# Side-chain requirements for a nanobody against RecX

The site considered here, on the regulatory protein RecX from Nevskiaceae, poses a mixed chemical problem. Its largely helical surface places nonpolar side chains among arginines and carboxylates, so a binder must cover hydrophobic patches without burying charges that have no partner. The binder is a 123-residue nanobody, and each mutant is compared with the incumbent, the best design up to that point. All structures and binding outcomes here are computed, not measured.

Target sequence: MTPEAARLKAMRLLGRREHSAWQLSRKLKAKGVESEVAEEVIGSLADSGWQSDPRYAEALIRSRIAQGHGPLRIRAELSVAGLDESLIREALDAADCDWTALAVETQARKFGGPPTNLAEKQKQYRGLAQRGFTGEQIRAALKGDFDQDD

Starting nanobody: EVQLVESGGGVVQPGGSLRLSCAASGFTVSRAVTYWYRQAAGIERELIASIYNKGDTYYVDSVKGRFTISRDNSENTMYLQMNSLRAEDTGLYYCASLVQPDDDPDFIFEDYWGQGTLVTVSS

The two are predicted to dock like this:
Amino acid sequence: MTPEAARLKAMRLLGRREHSAWQLSRKLKAKGVESEVAEEVIGSLADSGWQSDPRYAEALIRSRIAQGHGPLRIRAELSVAGLDESLIREALDAADCDWTALAVETQARKFGGPPTNLAEKQKQYRGLAQRGFTGEQIRAALKGDFDQDD
Amino acid sequence: EVQLVESGGGVVQPGGSLRLSCAASGFTVSRAVTYWYRQAAGIERELIASIYNKGDTYYVDSVKGRFTISRDNSENTMYLQMNSLRAEDTGLYYCASLVQPDDDPDFIFEDYWGQGTLVTVSS
């Protein structure tokens, strides 16, 4: 495939939605584009603003915040999409999300209110952990006590 | 076909050590985020450790400093080294991996799970 044809395919993909550079590279290589050509095409598209890892990250973070997901899940998804850890950290910081407040809101929406016994507290803890909140965020969200920490 | 197969579970005394393995097929572990979960009787699975595709790690507080997640890219296998084991570490341990399919819609990621391996910590 010529570099011009590869560029056109990449532009069509980006016209549908944001892609990370890694995702776009995989799609081009799956169509038979040589690795060096794919890297050159994607680098050019990134330089022109057609492709942007920061924009991809911002869009994914926004979608996951709206779904009540925590930063550990979001970090994992961005990592699988091929973003570097430093960029992921910058994107999460730029989101300026109060993750503890999001955990509280998510807890209220998914469980209907504060836990009333130890078993319910443990269940809610694990539910929020599964959604990707940190232990510190969850403990703060589940303050309201029936144990010795009253 | 994607498969994850755990092994290395067993019975160990408090303070002991155990190493769990998770052999992956159908994807490359260095291109995935991989987790260890544990499930005690009567409660939901809980995440305990993660290794990201670039090698960074995360641990929950209850295992930090005692457990180490790692991977061997040449064997396509992940590990969980568990030291200073306690009775509350008893449970069924699952490995899981987060992978993005090649032809998926935007923001679609798939989780794959192993069947679990049992760890019993008893005196």

Residues are numbered sequentially along each chain, not by an antibody convention.

## 1. Q100G

Once Q100G is introduced, the nanobody is predicted to bind far more weakly. Gln100, in CDR3, lies against target Gln23 and hydrogen-bonds to it, which glycine has no side chain to do. Glycine may also loosen the loop, but the mutant yields no reliable pose in which to examine either explanation.

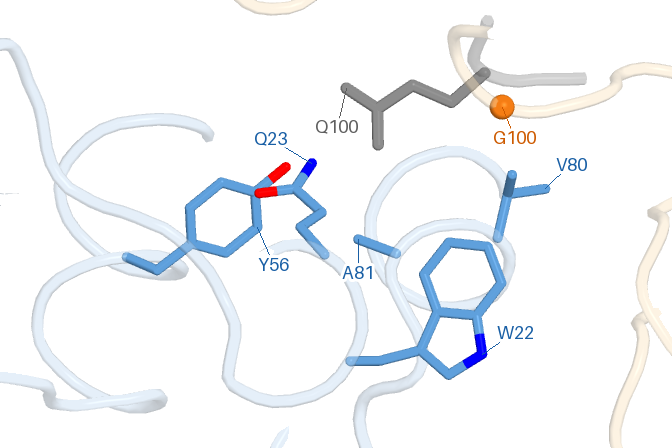
Q100G near target Trp22, Gln23 and Tyr56, with the old side chain in gray, the new in orange and target residues in blue. Here and below, any dashes link polar atoms that lie close in one sampled model; the text follows the consensus of the predictions, so the two can differ.

## 2. D104E

The model output for D104E is essentially unaltered binding. Asp104 in CDR3 only grazes target Arg17 and Lys27, and glutamate grazes Lys27 alone. Lengthening an acid so lightly engaged appears to matter little, and the incumbent keeps aspartate.

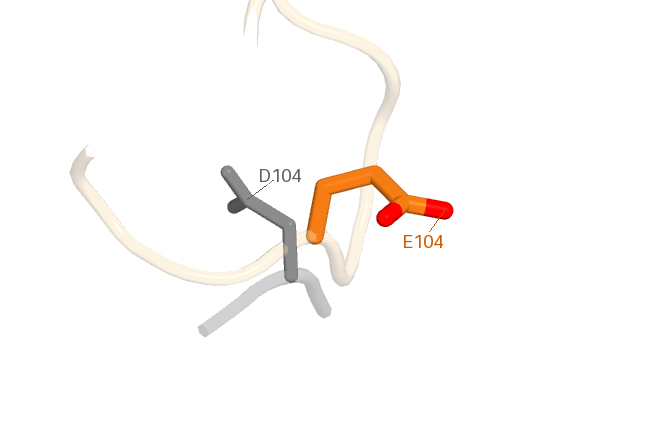
D104E, with no target residue near enough to be drawn.

## 3. A32I and Y52Q

Modeling suggests that, with A32I and Y52Q, the binder loses much of its affinity. Ala32 in CDR1 scarcely reaches target Val80, whereas Tyr52 in CDR2 rests on target Arg75, Ala76 and Ser79. The mutant cannot be placed with confidence, and the cause could be the missing ring, crowding by isoleucine, or both.

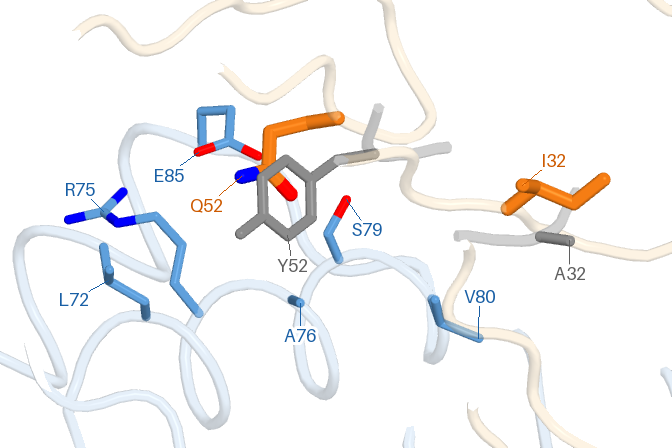
Y52Q and A32I, with target Arg75, Ala76, Ser79 and Val80.

## 4. Y52F and D111E

With Y52F and D111E, predicted binding stays put. Phe52 still covers target Arg75 and Ala76, though no longer Ser79, and Glu111 in CDR3 preserves the salt bridge to target Arg73. Binder Asn53 loses its backbone hydrogen bond to target Ser79, and binder Asp56 its packing against target Glu85. The tyrosine hydroxyl seems dispensable, but neither edit is carried forward.

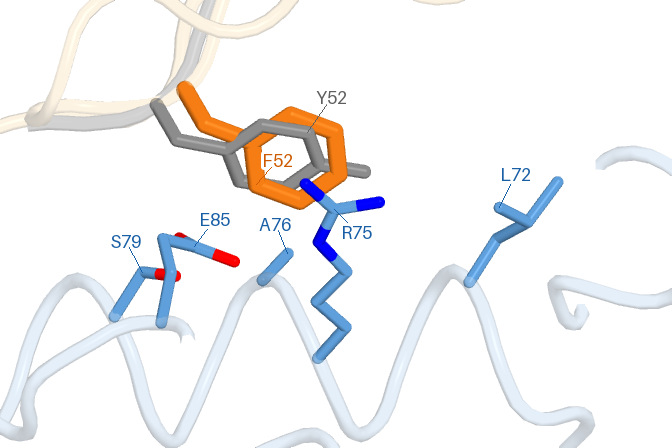
Y52F beside target Leu72, Arg75, Ala76, Ser79 and Glu85.

## 5. Y52D and D111E

Y52D with D111E is expected to make the binder far looser than the incumbent. No dependable pose emerges, but this mutant differs from the previous one only at position 52, which implicates aspartate. A short carboxylate probably cannot replace a ring over target Ala76 and is costly to strip of water, even near target Arg75.

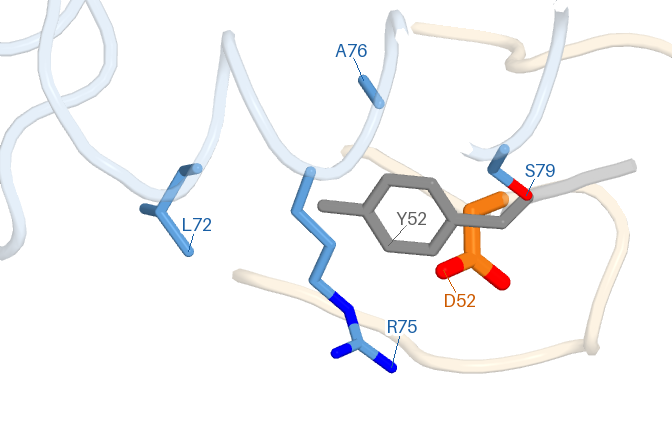
Y52D beside target Leu72, Arg75, Ala76 and Ser79.

## 6. P105G

Once P105G is introduced, the nanobody becomes a tighter binder in the model. Proline and glycine alike only brush target Arg17 from this CDR3 position. Elsewhere, target Gln122 gains a hydrogen bond with the backbone of framework Gly42 and packing from framework Glu44, while binder Asp56 loses its salt bridge to target Arg75. Glycine may let the loop settle differently, although the local contacts do not explain the gain. This mutant becomes the incumbent.

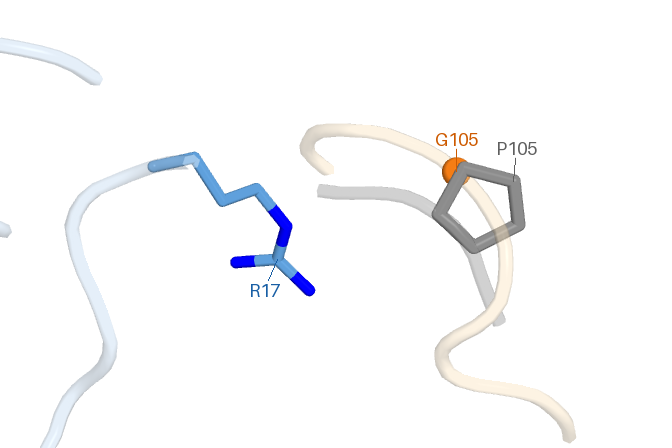
P105G next to target Arg17.

## 7. T57Q

For T57Q, the model returns about the same binding. Thr57 in CDR2 makes marginal contact with target Arg75, and glutamine makes no lasting contact at all. The position appears peripheral, and threonine stays.

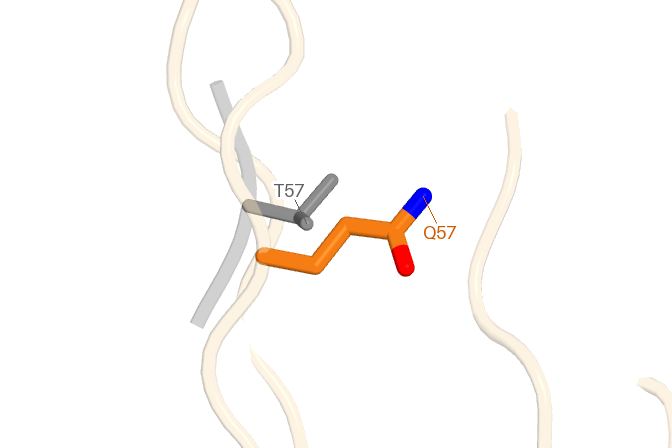
T57Q, with no target residue within drawing range.

## 8. F109Y

Modeling suggests that the binder loses affinity upon F109Y. Phe109 in CDR3 nestles against target Leu60, Glu77 and Val80. Tyrosine adds hydrogen bonds to target Tyr56 and the Glu77 backbone but gives up Leu60. The new bonds apparently fail to repay the lost packing and the cost of desolvating a hydroxyl.

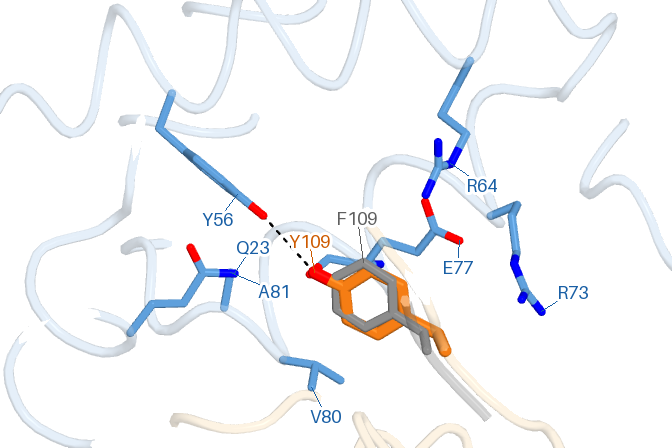
F109Y among target Tyr56, Arg64, Glu77 and Val80.

## 9. N53V

With N53V, predicted binding goes up sharply. Asn53 in CDR2 hydrogen-bonds to the backbone of target Ser79. Valine forfeits that bond, keeps the one from its own backbone to Ser79, and extends its packing from Ser79 to target Val80, suggesting that this patch prefers a nonpolar neighbor.

Other gains may contribute: binder Arg31 hydrogen-bonds to the Val80 backbone, and target Arg17 acquires a salt bridge with binder Asp104 and a hydrogen bond with the backbone of binder Gly105. N53V is carried forward.

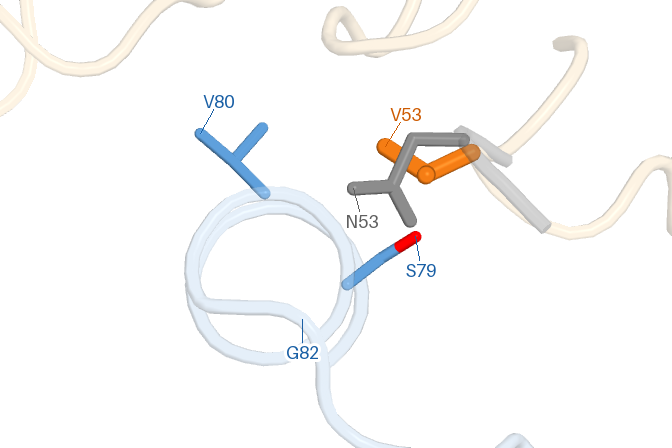
N53V beside target Ser79, Val80 and Gly82.

## 10. F107Y

F107Y is predicted to make the binder looser than the incumbent. Phe107 in CDR3 fits against target Tyr56, Ala59, Leu60 and Ser63. Tyrosine retains the hydrogen bond from its backbone to target Arg64 but loses Ala59 and Ser63, as though the hydroxyl displaced the ring. Binder Asp104 also loses salt bridges to target Arg17 and Lys27, and binder Tyr58 leaves target Leu72.

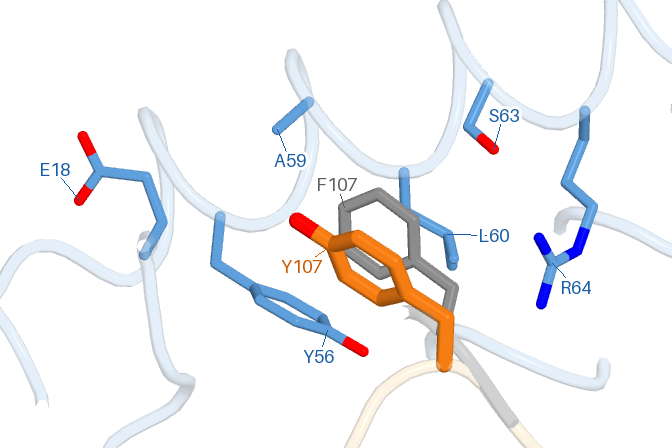
F107Y among target Tyr56, Ala59, Leu60, Ser63 and Arg64.

## 11. T34S and Y58E

Once T34S and Y58E are introduced, computed binding becomes tighter. Neither threonine nor serine at position 34 in CDR1 touches the target consistently. In CDR2, Glu58 exchanges tyrosine's contact with target Leu72 for packing and a salt bridge with target Arg75, while binder Arg31 loses its hydrogen bond to target Val80. The new charge pair is a plausible cause, but the edits are not tested separately. Both enter the incumbent.

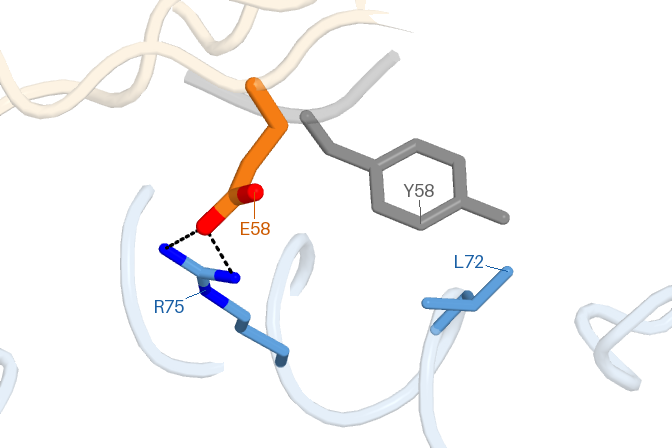
Y58E with target Leu72 and Arg75.

## 12. V99L and D106K

The model output for V99L with D106K, both in CDR3, is impaired binding. Leu99, like valine, only skims target Val80. Asp106 hardly meets target Arg17, whereas lysine lies against it and hydrogen-bonds through its backbone to target Tyr56. Binder Asp104, however, loses its salt bridge to Arg17. A positive charge may be unwelcome on this basic patch, though a cost from V99L cannot be excluded.

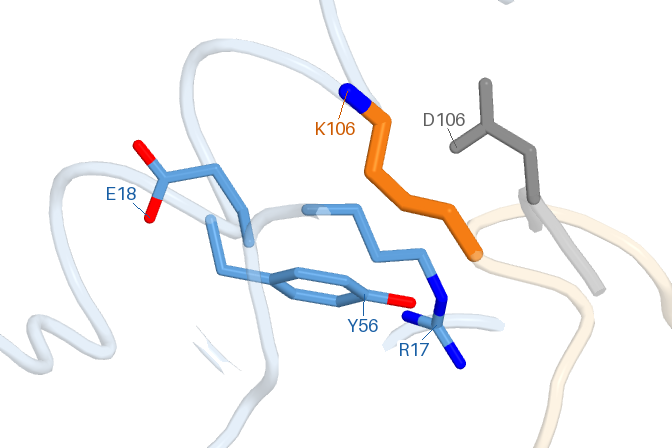
D106K near target Arg17, Glu18 and Tyr56.

## 13. Y52A and D104F

Modeling suggests that, upon Y52A and D104F, the binder suffers a large loss of affinity. Ala52 abandons target Arg75 and Ala76 and retains only a trace of contact with Ser79. Asp104, which in the incumbent forms salt bridges with target Arg17, Arg26 and Lys27, gives way to a ring that leans on target Gln23, Arg26 and Lys27 without offsetting any charge. Binder Glu58 also loses its packing against Arg75 and approaches the like-charged target Glu85. Either edit could account for the decline.

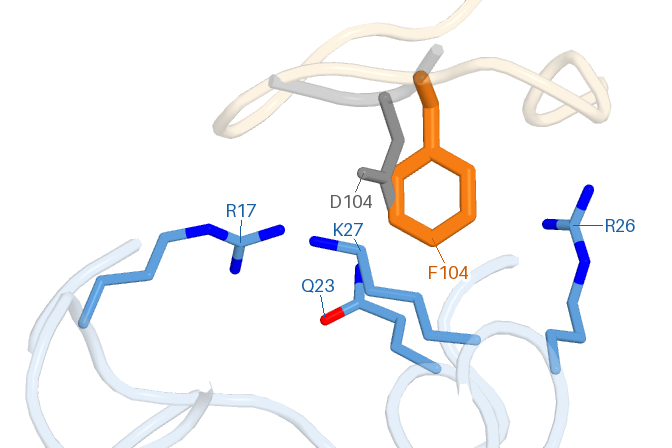
D104F among target Arg17, Gln23, Arg26 and Lys27.

## 14. L98Y

With L98Y, predicted binding goes down steeply. Leu98 in CDR3 sits on target Ala76, Glu77 and Val80, whereas tyrosine trades Val80 for target Arg73. Binder Val33, Tyr52 and Glu58 lose their packing against target Val80, Ala76 and Arg75, respectively. The larger side chain probably shifts this part of the interface, and new contacts from binder Tyr52 to target Glu85 and binder Lys54 to target Gly82 do not compensate.

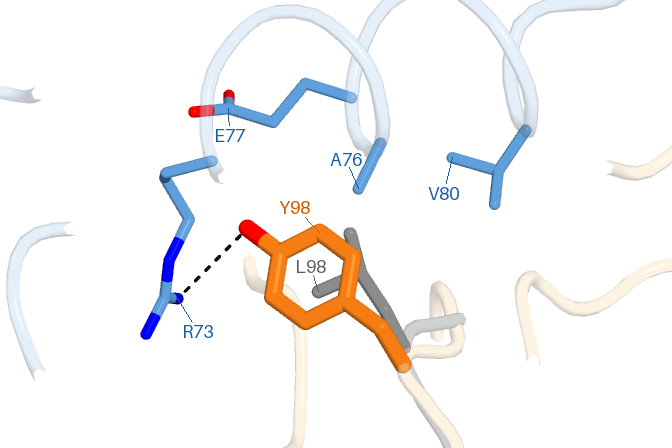
L98Y against target Arg73, Ala76, Glu77 and Val80.

## 15. V53P and D106P

V53P with D106P is expected to make the binder looser than the incumbent. Pro53, which has no amide hydrogen, loses valine's backbone hydrogen bond to target Ser79, and also its contact with target Val80. Pro106 engages more than aspartate does, meeting target Arg17 and His19 and making backbone hydrogen bonds to target Gln23 and Tyr56. Yet binder Tyr52 slips off target Ala76, and binder Asp104 loses its salt bridge to Arg17. The losses seem to outweigh the gains, but neither proline can be singled out.

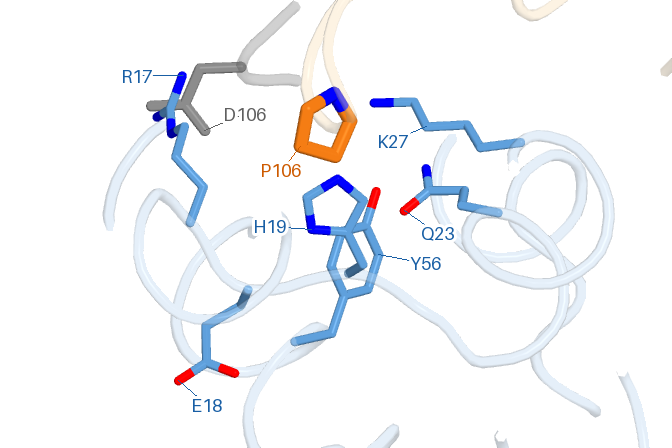
D106P, with the old binder laid onto the new pose, near target Arg17, His19, Gln23 and Tyr56.

## What the target asks of a binder

The best design is mutant 11, which carries T34S, N53V, Y58E and P105G. It is predicted to bind far better than the starting nanobody, and its interface is modeled with confidence.

Final sequence: EVQLVESGGGVVQPGGSLRLSCAASGFTVSRAVSYWYRQAAGIERELIASIYVKGDTEYVDSVKGRFTISRDNSENTMYLQMNSLRAEDTGLYYCASLVQPDDDGDFIFEDYWGQGTLVTVSS

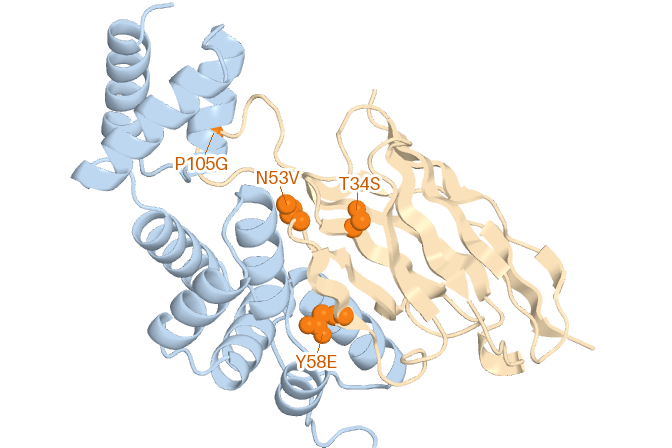
The final complex, with the target in pale blue, the binder in pale orange and the side chains that differ from the start as orange spheres.

The predictions favor hydrophobic cover for the target helix running through Ala76, Ser79 and Val80, supplied by binder Val33, Val53, Leu98 and an aromatic ring at position 52. Around target Leu60, they favor phenylalanine at binder positions 107 and 109.

Around this core, the preferred design sets binder acids against target bases: Glu44 with Arg126, Glu58 with Arg75, Asp102 with Arg26, Asp111 with Arg73, and Asp104 with Arg17, Arg26 and Lys27. Binder Lys54 answers target Asp84. Within CDR3, the models prefer glutamine to glycine at position 100, opposite target Gln23, and glycine to proline at 105.

The predictions disfavor tyrosine at binder positions 98, 107 and 109, and removal of the ring at 52. On the weaker evidence of paired edits, they also caution against proline at 53, loss of the acid at 104, and lysine or proline at 106. In these models, an added hydrogen bond is a poor trade for well-fitted nonpolar packing.